Mutating a minibinder against a BON domain-containing protein

The target was a BON domain-containing protein from a Burkholderiales bacterium, possibly a single domain of it.

Target sequence: MNQANQLTPTPQKLREIANDIAKEAGISPGQVTIQANGNGGYTATVGGVSHSGSLKEVTDWARAEARRLAEESRSDDYGPGGM

Starting binder: SMSEFIRKNEKKALKSPEAFNEFLEDLGVWILLNGYEPTPEQFKEVNEMIDILIKKYGYKKVFRLLEEAGKVKKFSEFIERLKNFVKKAEKESN

All structures and binding effects described here were predicted by computation, and none was measured.

The first step, E25M/F43L, scored above the starting design and was kept. In binder helix 2, Met25 gave up glutamate's hydrogen bonds to target Thr10 but retained the backbone hydrogen bond to Gln6 and the packing against Pro9, Thr10 and Lys13. In helix 3, Leu43 met target Leu7, as phenylalanine had. Methionine plausibly suited the nonpolar proline ring and lysine stem, although either mutation could have supplied the gain.

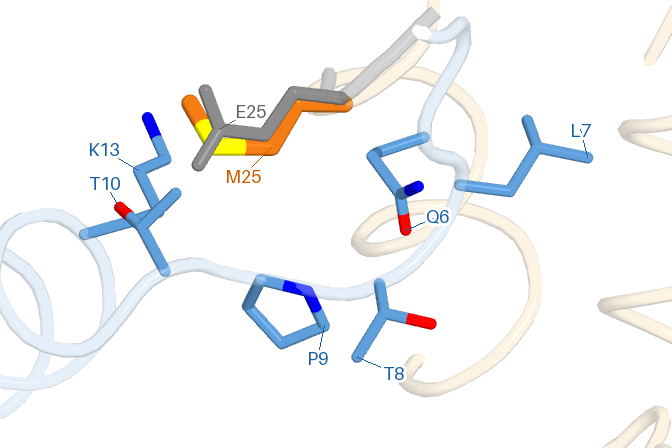
E25M beside target Gln6, Pro9, Thr10 and Lys13, with the old side chain gray, the new one orange and target residues blue. These views use one predicted model apiece and draw its polar contacts as dashes; the discussion ignores those that don't recur across predictions.

L33F/D51N was disfavored by the calculation relative to the best design so far and was dropped. Binder Phe33 added target Ile17 to leucine's contacts with Leu55 and Thr59, and Asn51 hydrogen-bonded to target Gln6, where aspartate had lacked a stable partner. These added contacts did not explain the decline.

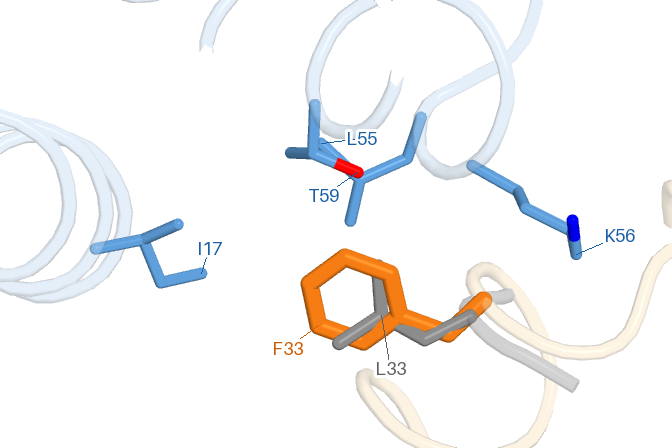
L33F near target Ile17, Leu55 and Thr59.

M25Q/N47L was predicted to be harmful and was set aside. Binder Gln25 kept the backbone bond to target Gln6 but lost Pro9, Thr10 and Lys13. Binder Leu47 lay against target Asn5, Gln6 and Leu7 without asparagine's hydrogen bond to the Gln6 backbone. Either loss could have mattered.

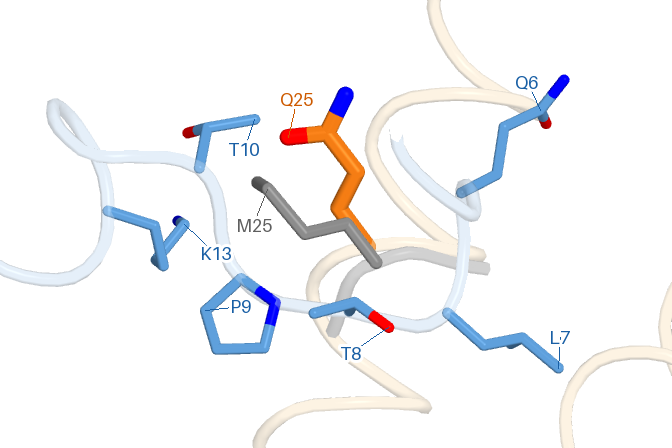
M25Q alongside target Gln6, Pro9, Thr10 and Lys13.

L27I/L43I scored below the best design so far and was discarded. Binder Ile27 still met target Leu7, but Ile43 left it and only grazed Thr8. Binder Pro40 also lost target Gly40, while Asn47 gained a backbone hydrogen bond to target Gln6. Isoleucine branches closer to the backbone than leucine, which may have fitted position 43 poorly.

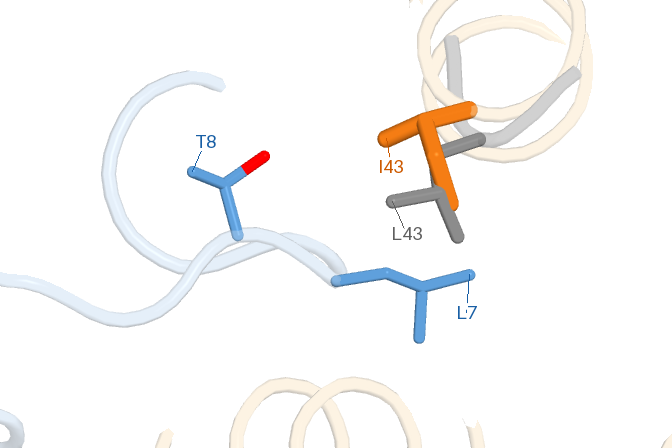
L43I with target Leu7 and Thr8.

The calculation favored N21Q/D51K, and both mutations were carried forward. The hydrogen bond from binder position 21 moved from target Gln3 to Gln6, and Lys51 only brushed those residues. Binder Asn47 also gained a hydrogen bond to Gln6, while Leu27 lost target Leu7 and Leu32 lost target Pro9. Better polar pairing around Gln6 may have outweighed the lost packing.

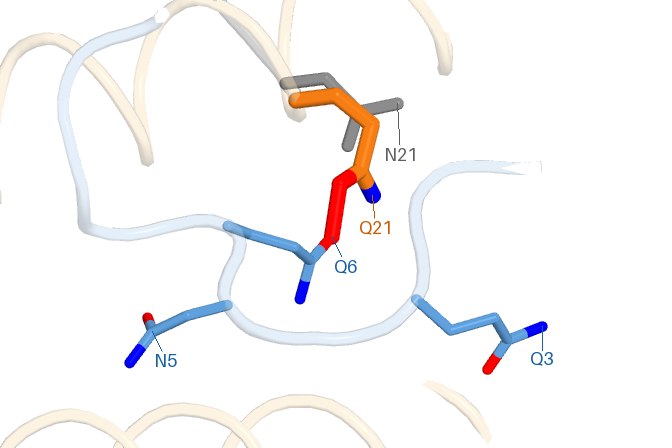
N21Q near target Gln3, Asn5 and Gln6.

L33E/L43I scored far below the best design so far and was dropped. The binder could not be placed reliably, so its new contacts were unknown. The replaced leucines had met target Leu55 and Leu7, respectively. A charge beside nonpolar Leu55 was a plausible cost, though it was not tested alone.

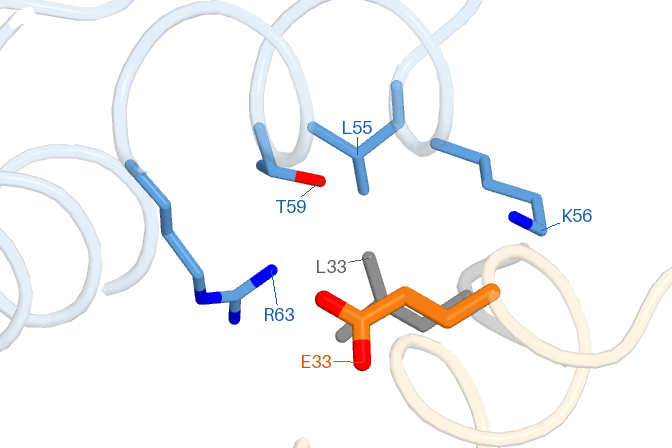
L33E with target Leu55, Lys56, Thr59 and Arg63.

L32M was predicted to be helpful and was kept. Binder Leu32 had contacted only target Leu55, whereas Met32 also reached Thr8 and Pro9. The longer, flexible side chain appeared to bridge the target's N-terminal loop and the helix bearing Leu55, and as the sole mutation it accounted for the gain.

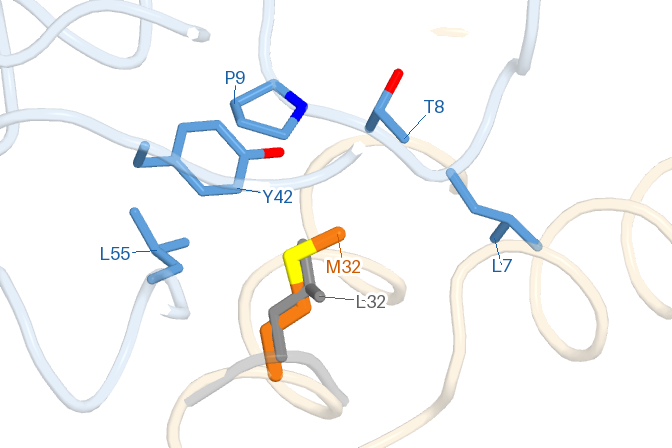
L32M among target Thr8, Pro9, Tyr42 and Leu55.

L24V was predicted to be harmless, scoring about level with the best design so far, and was not adopted. Binder Val24 kept leucine's contact with target Gln6 and added Leu7. The position seemed to tolerate a smaller aliphatic side chain without benefiting from it.

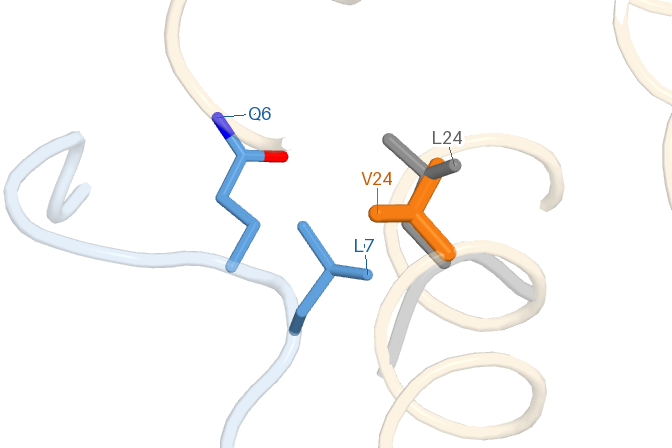
L24V beside target Gln6 and Leu7.

M25Y/L33A was strongly disfavored and was discarded. No dependable model of the complex emerged. Tyrosine may have been too bulky where binder Met25 had lain along target Pro9, Thr10 and Lys13, and alanine too short to replace Leu33 against target Leu55 and Thr59.

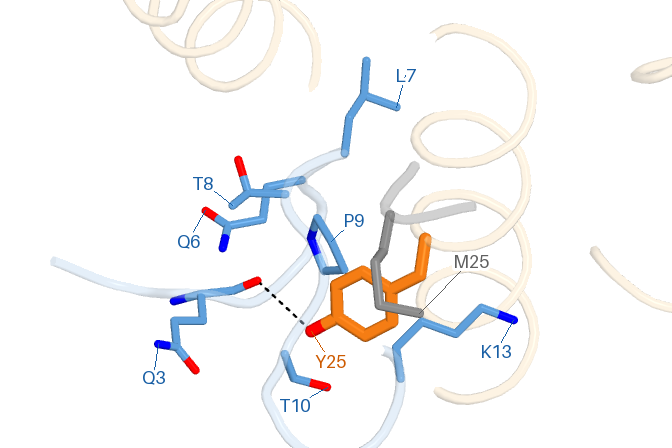
M25Y with target Gln6, Pro9, Thr10 and Lys13.

G28I/M32Y scored far below the best design so far and was not kept. The binder's position on the target was uncertain. Binder Gly28 had made glancing contact with target Leu7, and Met32 had spanned target Thr8, Pro9 and Leu55. A branched side chain and a rigid ring, one helical turn apart, may have crowded this face.

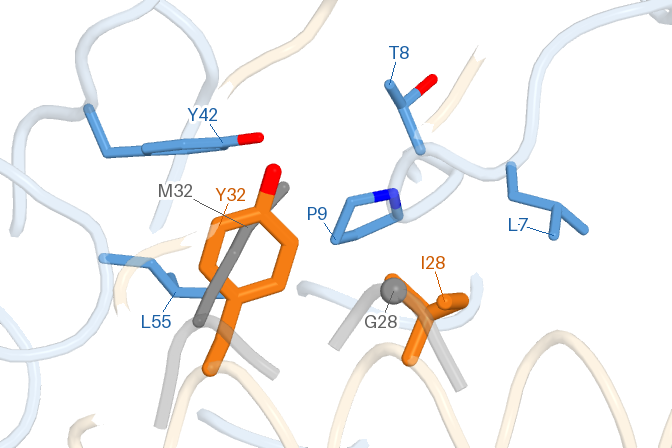
G28I/M32Y with target Leu7, Thr8, Pro9, Tyr42 and Leu55.

The calculation disfavored L24K/L33S, and both leucines stayed. Binder Lys24 contacted target Leu7 instead of Gln6, while Ser33 only skimmed target Leu55 and Lys56, where leucine had rested against Leu55 and Thr59. Binder Met32 lost target Thr8, and Asn47 lost a hydrogen bond to target Gln6. Small, polar serine probably covered the target helix poorly, though Lys24 may have contributed.

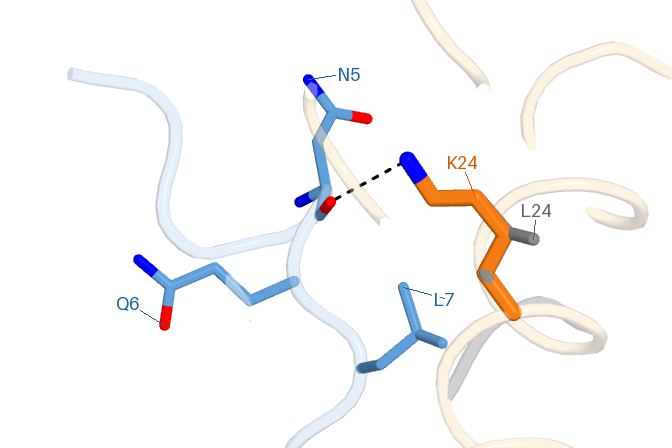
L24K near target Asn5, Gln6 and Leu7.

M25E, a return to the starting residue, was predicted to be very harmful and was dropped. Binder Glu25 touched and hydrogen-bonded to target Thr10 but lost Pro9, Lys13 and the backbone bond to Gln6. Binder Met32 lost target Thr8 and Asn47 a bond to Gln6, although binder Gln21, Leu24 and Leu27 picked up target Ala4, Asn5 and Leu7, respectively. This step isolated methionine's value in the current design. Glutamate had made the missing position 25 contacts in the starting binder, so its fit apparently depended on the surrounding sequence.

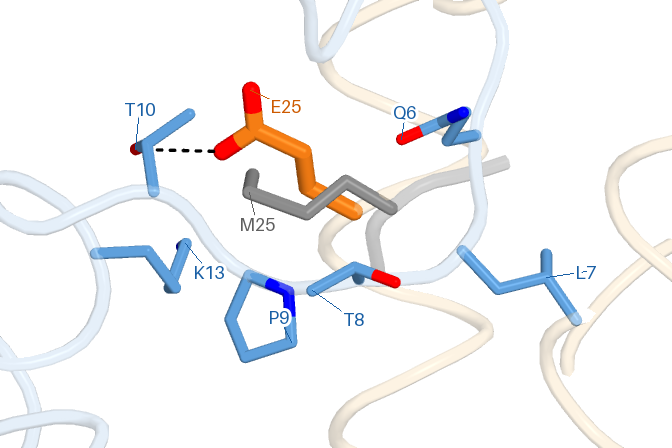
M25E beside target Gln6, Pro9, Thr10 and Lys13.

L43Y scored below the best design so far and was set aside. Binder Tyr43 still met target Leu7 but lacked leucine's backbone hydrogen bond to Asn5, and binder Met32 lost target Thr8. The larger ring may have displaced the target loop.

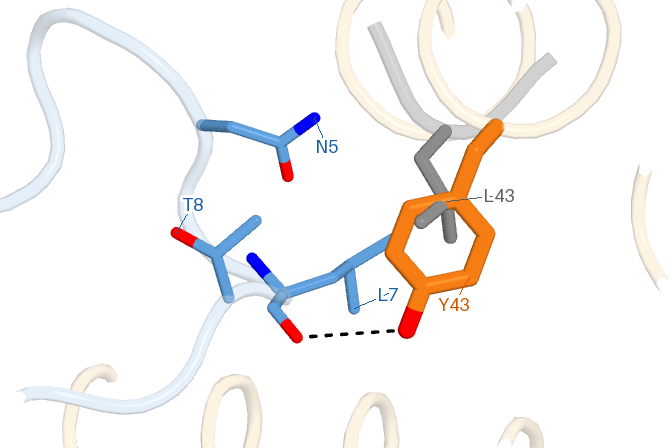
L43Y with target Asn5, Leu7 and Thr8.

G35D/L43Y was strongly disfavored by the calculation and was discarded. Binder Tyr43 again kept target Leu7 and lost the bond to Asn5. Binder Asp35, like glycine, hardly reached target Lys56, and Asn47 gained hydrogen bonds to target Ala4 and Gln6. Comparison with L43Y alone implicated Asp35 in the extra penalty, which the contacts did not explain. The binder loop may have needed glycine's backbone freedom.

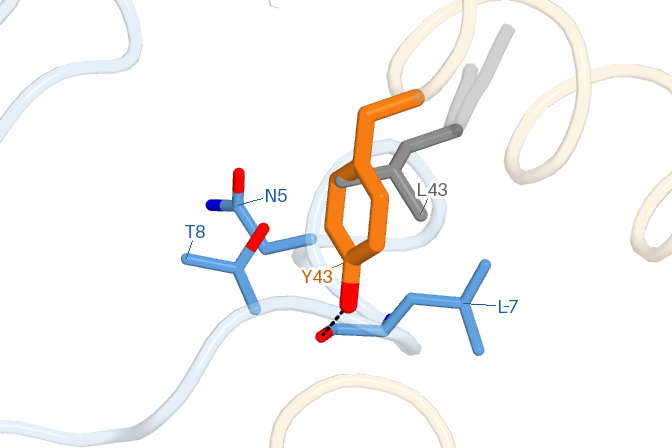
L43Y, from G35D/L43Y, near target Asn5, Leu7 and Thr8.

V46A/I50M was predicted to be harmful and was not kept. Both original binder residues had rested against target Leu7, but Ala46 scarcely reached it and Met50 only grazed target Asn5. Binder Leu43 lost Leu7 too, and Leu24 shifted from target Gln6 to Asn5. New contacts from binder Leu27 to Leu7 and from Val29 to target Lys13 apparently could not offset the thinner helix 3 packing.

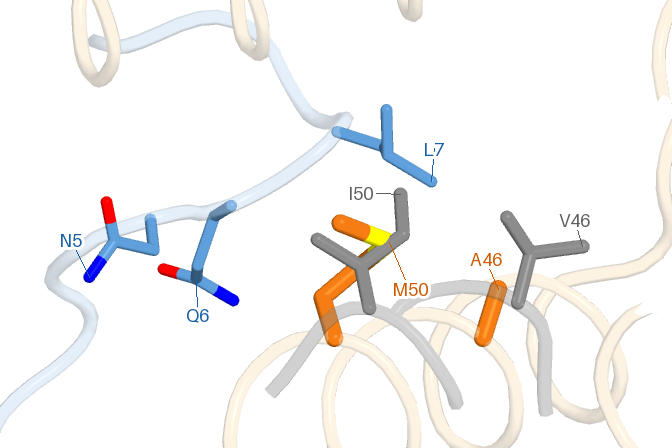
V46A/I50M beside target Asn5, Gln6 and Leu7.

L24W/N47T scored far below the best design so far and was dropped. The calculation gave no trustworthy bound arrangement. Binder Leu24 and Asn47 had both contacted target Gln6, the latter with hydrogen bonds. Tryptophan may have crowded that spot, or threonine may have failed to reproduce those bonds.

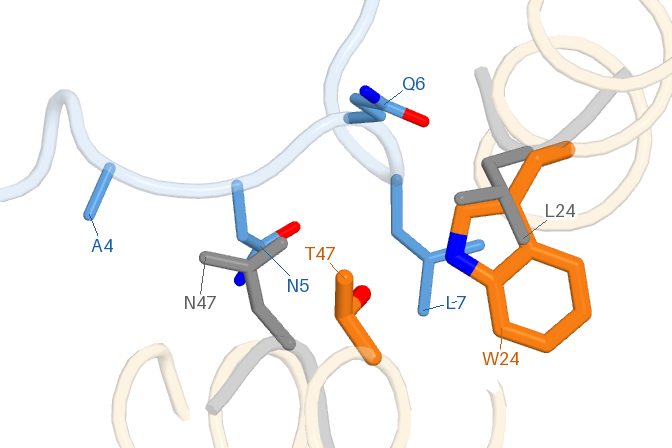
L24W/N47T with target Ala4, Asn5, Gln6 and Leu7.

The calculation disfavored M32L/N47S, leaving the best design so far unchanged. Binder Leu32 kept target Pro9 and Leu55 but lost Thr8. Binder Ser47 still touched target Asn5 and hydrogen-bonded to Gln6, but no longer packed against Gln6. The decline agreed with the earlier gain from L32M, so serine's own effect remained unclear.

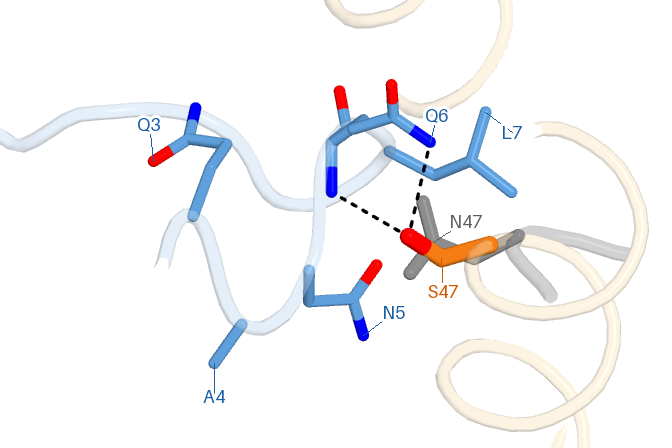
N47S near target Asn5, Gln6 and Leu7.

Q21R/D26E scored above the best design so far and was kept. Binder Arg21 gave up glutamine's hydrogen bond and packing with target Gln6, retaining only a faint contact. Binder Glu26 preserved aspartate's salt bridge to target Lys13 and also lay against that residue. Binder Val29 gained Lys13, while Met25 lost target Thr10. Glutamate's extra methylene may have helped enclose the lysine, but neither mutation was tested alone.

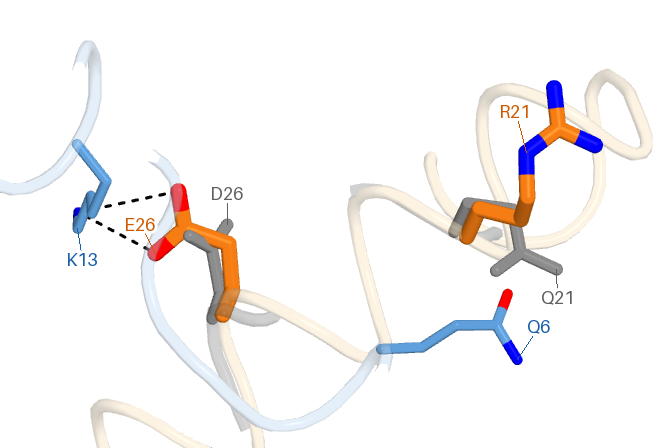
Q21R/D26E with target Gln6 and Lys13.

That step gave the best design overall, which scored far above the start and had a confidently modelled interface. Its net mutations were N21R/E25M/D26E/L32M/F43L/D51K.

Final binder: SMSEFIRKNEKKALKSPEAFREFLMELGVWIMLNGYEPTPEQLKEVNEMIKILIKKYGYKKVFRLLEEAGKVKKFSEFIERLKNFVKKAEKESN

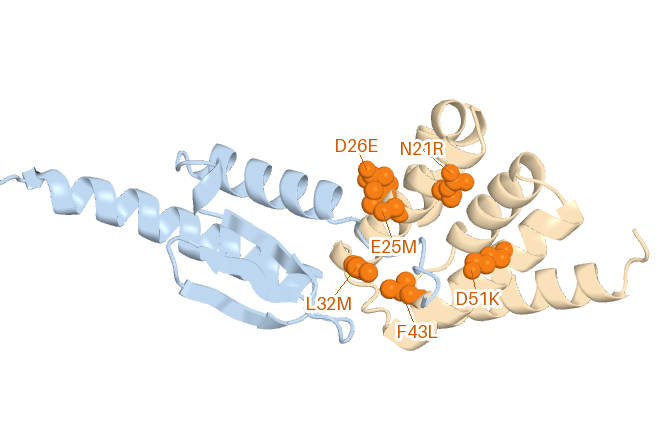
The final complex, with the target pale blue, the binder pale orange and side chains that differ from the start as orange spheres.

Overall, the predictions favored a binder that held the target's Asn5 to Pro9 loop with helices 2 and 3 while reaching Lys13 and Leu55. The clearest preferences were for flexible, nonpolar methionines: at binder position 25 against target Pro9 and Lys13, with a backbone bond to Gln6, and at 32 across target Thr8, Pro9, Tyr42 and Leu55. The favored design surrounded target Leu7 with aliphatic side chains at 24, 43 and 46, with valine tolerated at 24. On evidence from paired mutations, the predictions also favored leucine at 33 against target Leu55, a hydrogen-bonding asparagine at 47 beside target Gln6, and glutamate at 26 against target Lys13.

The predictions disfavored glutamate at binder position 25 and tyrosine at 43, especially with aspartate replacing Gly35. Pairs that added bulk at 24, 25, 28 or 32, replaced Leu33, or thinned the packing around target Leu7 also fared poorly. Extra contacts alone did not ensure better predicted binding.